# Side-chain swaps in a minibinder against Treponema ribonuclease VapC

The binding site on ribonuclease VapC from Treponema poses a mixed chemical problem. Its largely helical surface places leucine, isoleucine, alanine and tyrosine among charged and polar residues, so a binder has to cover nonpolar groups while leaving the charges paired or exposed to water.

Target sequence: MGTFLMLYLCDTCILIDYLRGKLEAQQKLQQDREQGLGMSSVTYMELMVGALNKREAGIIKKAFSDFEIVEISETISIKAKHLIEKYTKSHGLLIPDALIASTALELGLPLYTTNIKDFRFITDLILA

Starting binder sequence: GLEELLERLRELAARYGVSVVDGEPKITGEIDDDPDVKDEAYDAFMDVAEAIIEDPNLTFAQQYELLGLVFLVKERYLQ

The 79-residue minibinder meets the target through its second and third helices. Each variant is compared with the baseline, the best design up to that point. All structures are predicted, and every outcome is computed from them rather than measured.

## Phe71→Asp

Binder Phe71, in helix 3, rests against target Leu19 and Ile59. With aspartate in its place, the variant ranks far lower than the baseline. No reliable binding arrangement emerges, plausibly because a short, charged group is costly to bury against these nonpolar residues.

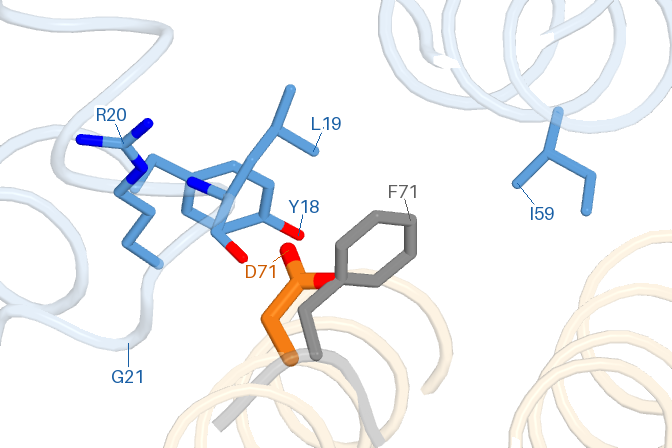
Phe71→Asp overlaid on the baseline pose near target Leu19, Arg20 and Ile59, with the old side chain gray, the new one orange and target residues blue. The close-ups each come from a single predicted structure, whose polar contacts are dashed; the discussion ignores those that don't recur across predictions.

## Phe60→Trp

This swap enlarges the helix 3 ring that lies against target Asp66. Predicted binding is essentially unchanged, and the baseline stays. Tryptophan contacts target Arg33 and Glu34 instead, apparently trading one polar surface for a comparable one.

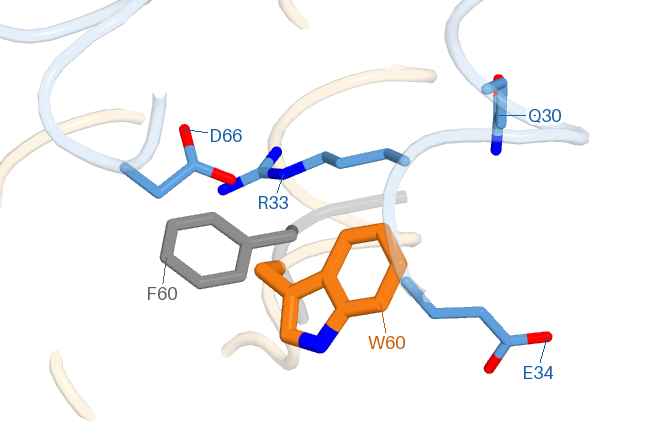
Phe60→Trp beside target Gln30, Arg33, Glu34 and Asp66.

## Phe71→Thr

Threonine, small and uncharged, replaces the binder ring that covers target Leu19 and Ile59. The variant underperforms in silico, and its placement on the target is uncertain. Since a neutral residue also falls short here, the ring's nonpolar bulk probably matters in itself.

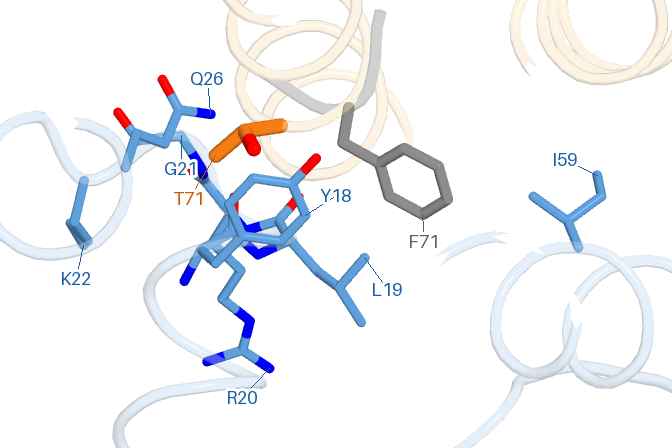
Phe71→Thr overlaid on the baseline pose near target Tyr18, Leu19, Arg20 and Ile59.

## Met46→Gln

In helix 2, binder Met46 lies across target Arg55 and Ile59. Glutamine is predicted to weaken binding sharply. The complex cannot be modelled with confidence, but the two side chains are similar in length, which suggests that a polar amide is poorly suited to this contact.

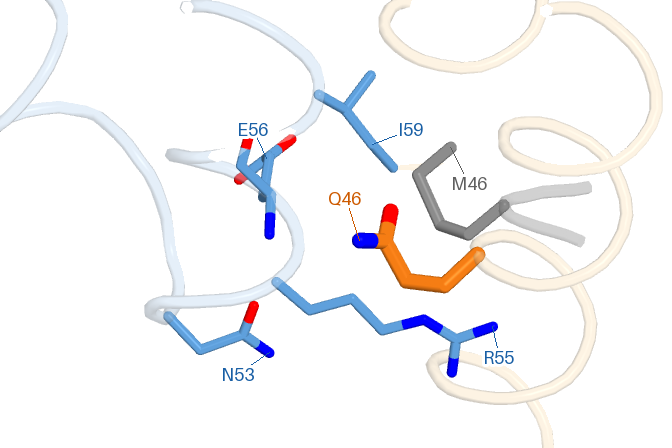
Met46→Gln with target Asn53, Arg55, Glu56 and Ile59.

## Glu75→Leu

Leucine removes the charge from binder Glu75, a helix 3 residue that leans on target Arg20. This variant ranks lower and yields no dependable pose. Although the starting model shows no salt bridge here, an acid near the arginine may supply an attraction that leucine cannot.

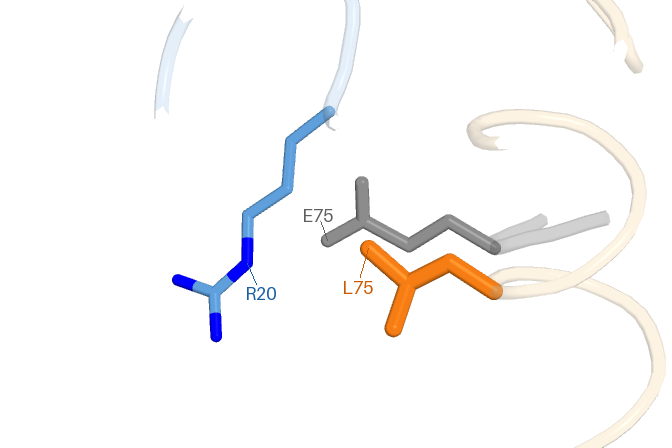
Glu75→Leu next to target Arg20.

## Ile53→Glu

Binder Ile53, in helix 2, touches target Ile59 and Lys62. Swapping it for glutamate leaves the ranking about level, and the swap is not kept. Glutamate retains those contacts and hydrogen-bonds to the backbone of target Ala63, while the backbone of binder Gly68 gains a hydrogen bond to target Tyr18. The cost of partly burying a charge may offset these additions.

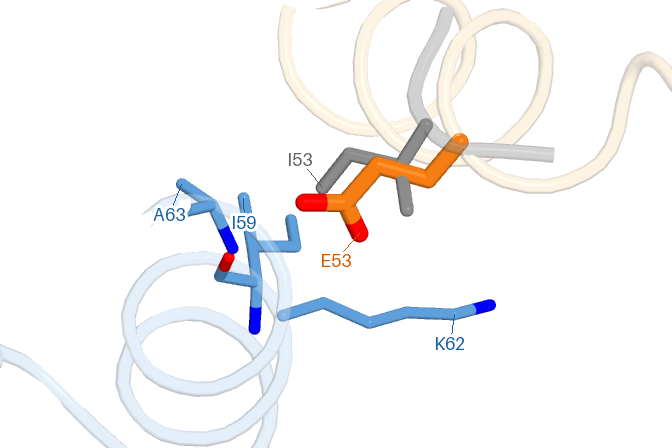
Ile53→Glu with target Ile59, Lys62 and Ala63.

## Glu50→Arg

This swap reverses the charge of binder Glu50, which extends from helix 2 to contact target Ile59 and form a salt bridge with target Arg55. The variant underperforms by a wide margin in silico. Its pose is unresolved, but the likely cause is that an attractive pair becomes a repulsive one.

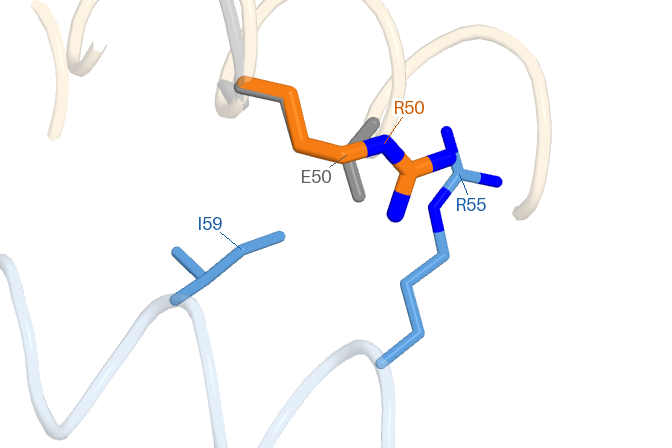
Glu50→Arg overlaid on the baseline pose beside target Arg55 and Ile59.

## Met46→Tyr

Tyrosine puts an aromatic ring where binder Met46 meets target Arg55 and Ile59. The variant ranks alongside the baseline, so methionine stays. The ring keeps those contacts and reaches target Glu56, which loses its hydrogen bond to binder Tyr42. Taken with the glutamine result, this suggests that the position needs substantial nonpolar surface but accepts different shapes.

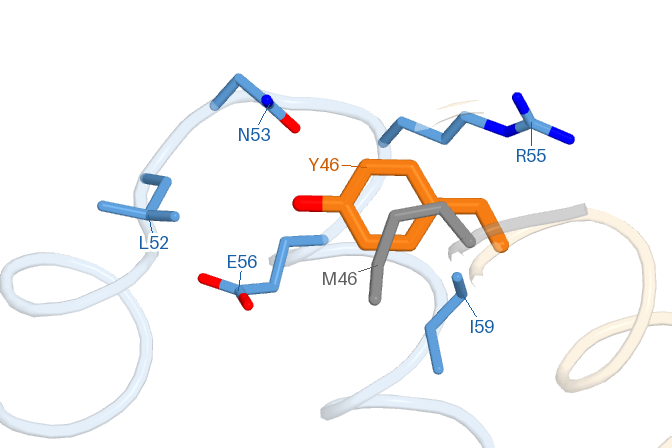
Met46→Tyr among target Leu52, Asn53, Arg55, Glu56 and Ile59.

## Ala61→Thr

Binder Ala61, in helix 3, hydrogen-bonds through its backbone to target Gln30. Threonine makes little difference to predicted binding and is not carried forward. The hydrogen bond disappears and the new residue only grazes target Glu34, so that bond probably contributes little.

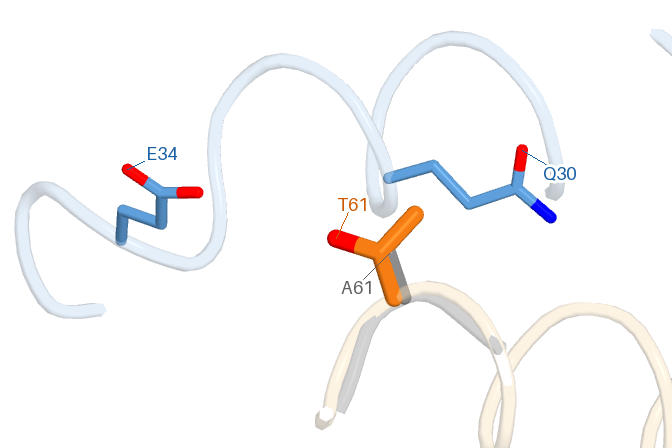
Ala61→Thr near target Gln30 and Glu34.

## Leu69→Ile

Isoleucine moves the branch point of binder Leu69, a helix 3 residue with no persistent target contact. The ranking hardly moves, and leucine remains. Isoleucine likewise stays clear of the target, consistent with a conservative change outside the interface.

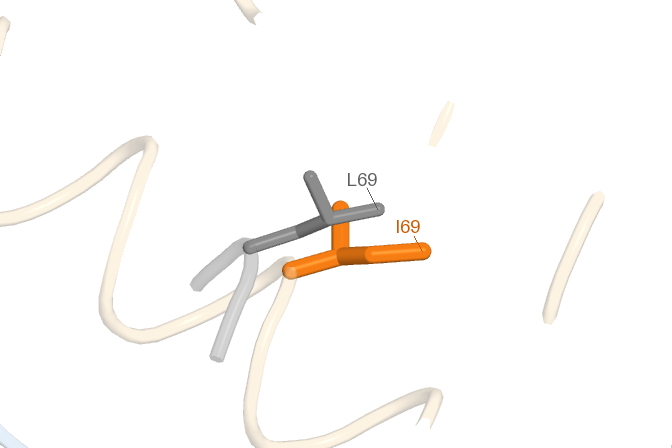
Leu69→Ile, with no target residue near enough to draw.

## Tyr64→Gly

Glycine removes the side chain of binder Tyr64 in helix 3. The tyrosine lies against target Tyr18 and Arg33 and hydrogen-bonds to target Arg33, Asp66 and the Ala63 backbone, while its own backbone bonds to Tyr18. The swap is predicted to strengthen binding greatly, and this variant becomes the baseline.

Gly64 makes only a backbone hydrogen bond to target Gln26, and binder Leu67 gains contact with target Ile59. One interpretation is that the bulky ring, despite its interactions, keeps helix 3 from seating well. The contacts alone do not explain the size of the gain.

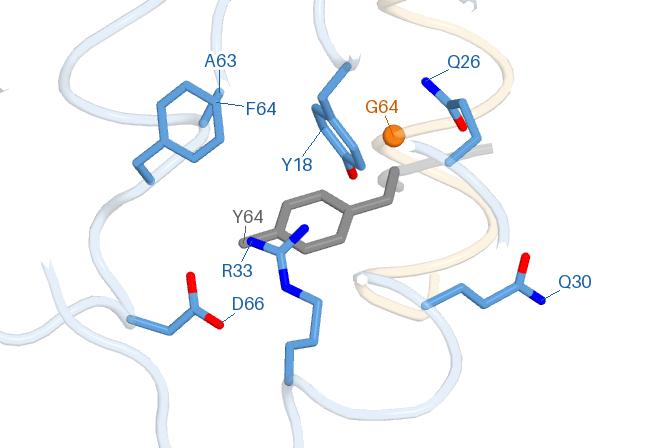
Tyr64→Gly with target Tyr18, Gln26, Arg33, Ala63 and Asp66.

## Asp47→Tyr

In the Gly64 baseline, binder Asp47 of helix 2 forms a salt bridge with target Arg55. Tyrosine at this position ranks lower. It merely brushes the arginine, and binder Leu67 loses its contact with target Ile59. As at binder position 50, the loss of a charge partner for Arg55 is the probable cause.

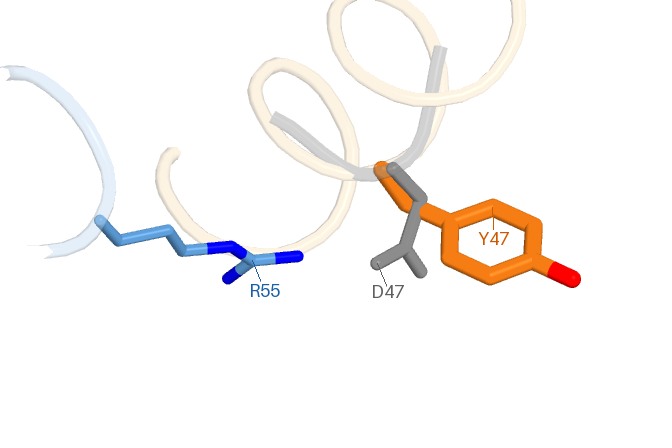
Asp47→Tyr beside target Arg55.

## Ala61→Val

Valine adds branched bulk to binder Ala61, which now sits against target Gln30. In silico, the variant underperforms. Valine still meets Gln30, and binder Tyr42 and Phe60 gain contacts with target Asn53 and Gln30, respectively. However, binder Glu50, Phe60 and Leu67 lose their respective packing against target Arg55, Asp66 and Ile59.

The added bulk may shift the binder. Similarly sized threonine is tolerated in the Tyr64 design, so the penalty could depend on the new seating or on valine's lack of a hydroxyl.

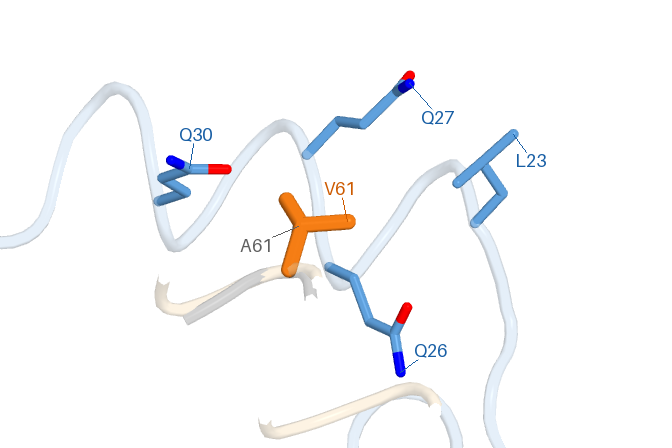
Ala61→Val, with the baseline binder overlaid on the new pose, near target Leu23, Gln26, Gln27 and Gln30.

## Leu67→Phe

Binder Leu67 reaches from helix 3 to target Ile59. Phenylalanine there gives a comparable ranking and is not adopted. The ring contacts target Leu19, Ile59, Ile60 and Ala63, while binder Phe60 engages target Gln30 and binder Gln63 hydrogen-bonds to target Tyr18. Losses along helix 2 may cancel these gains: binder Tyr42 and Asp43 give up hydrogen bonds to target Asn53 and Arg55, and binder Ala49 leaves target Ile59.

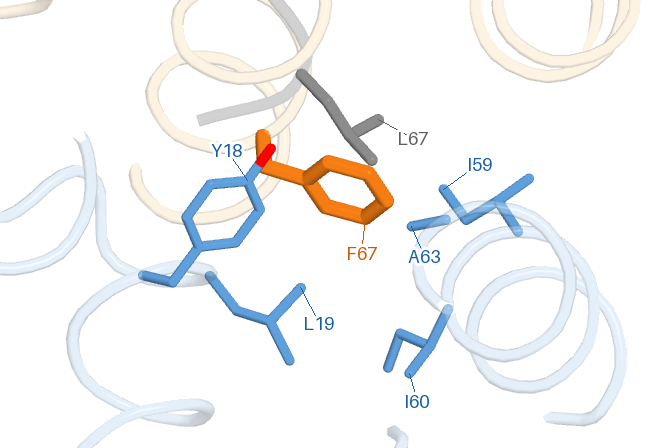
Leu67→Phe among target Tyr18, Leu19, Ile59, Ile60 and Ala63.

## Phe60→Tyr

This swap adds a hydroxyl to binder Phe60, which in the current baseline touches target Arg33 and Asp66. Predicted binding holds steady, and phenylalanine is retained. Tyrosine keeps the same partners without a new hydrogen bond, which may be why it adds nothing. Elsewhere, binder Tyr42 gains packing against target Asn53, and binder Glu50 loses packing against target Arg55.

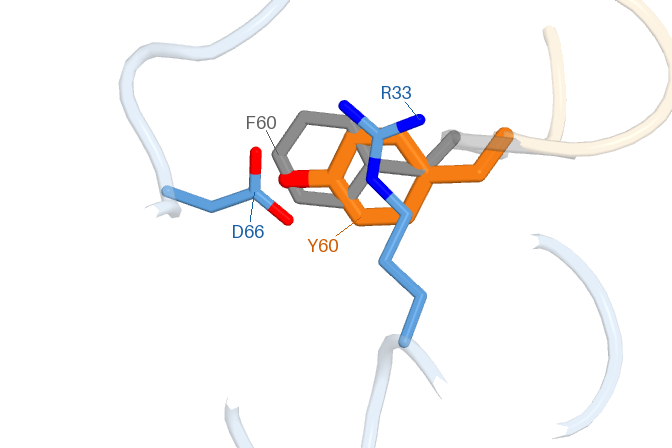
Phe60→Tyr with target Arg33 and Asp66.

## Gln63→Met

Binder Gln63, in helix 3, makes only glancing contact with target Ala63. The methionine variant outperforms the baseline in silico and replaces it. Methionine settles against that alanine, binder Leu67 gains target Tyr18 and Leu19, and binder Phe60 gains target Gln30. A flexible nonpolar chain probably suits the alanine's methyl group better than an amide does. The gains appear to outweigh losses in helix 2, namely the Asp43 backbone bond and Glu50 packing to target Arg55, and the Ala49 contact with target Ile59.

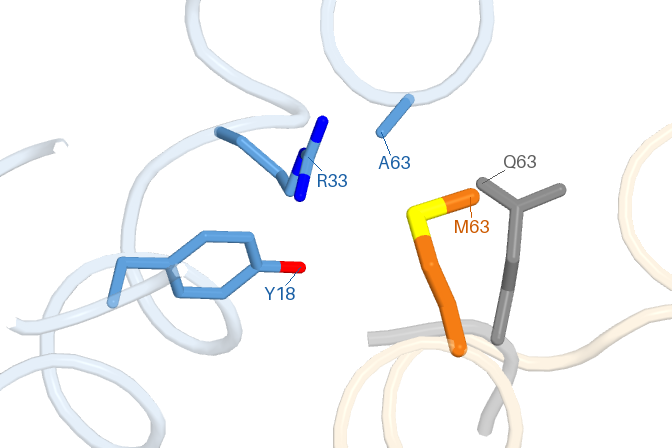
Gln63→Met near target Tyr18, Arg33 and Ala63.

## Gln63→Met + Tyr64→Gly

The best design overall carries Gln63→Met + Tyr64→Gly. It ranks far higher than the starting binder, and its interface is predicted with confidence.

Final binder sequence: GLEELLERLRELAARYGVSVVDGEPKITGEIDDDPDVKDEAYDAFMDVAEAIIEDPNLTFAQMGELLGLVFLVKERYLQ

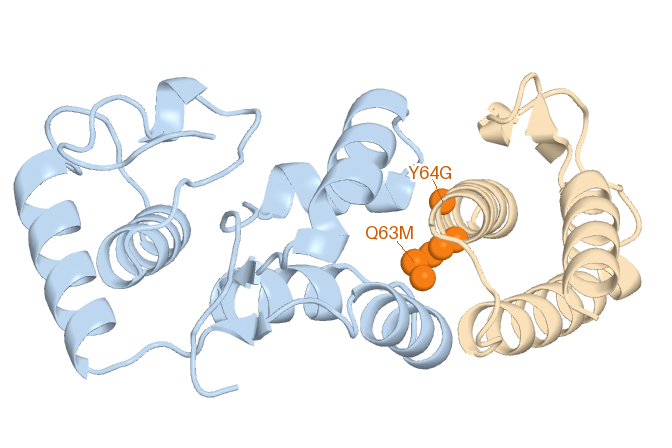
The whole final complex, with the target pale blue, the binder pale orange and the Gln63→Met + Tyr64→Gly changes as orange spheres.

## What the predictions favor at this site

On helix 2, the predictions favor acids around target Arg55. Binder Asp43, Asp47 and Glu50 all form salt bridges with it in the final model, and binder Glu54 pairs with target Lys62. Binder position 46 suits a largely nonpolar side chain such as methionine or tyrosine, whereas position 53 accepts either isoleucine or glutamate.

On helix 3, they favor glycine over tyrosine at position 64, methionine at 63, and leucine or phenylalanine at 67, which together face the region around target Tyr18, Leu19, Gln26 and Ala63. Position 60 tolerates each aromatic residue tried. Binder Phe71, which finally rests on target Arg20, is worth preserving, as is Glu75, although the latter is absent from the final contacts. Binder Lys74 pairs with target Glu56 and joins binder Leu78 against target Leu52, though neither position is tested.

The changes to avoid, by these predictions, are removing or reversing the acids at binder positions 47, 50 and 75, placing glutamine at 46 or small polar residues at 71, and putting valine at 61 alongside Gly64. Extra contacts at one residue do not reliably improve predicted binding, so each swap is best judged by how both helices sit afterward.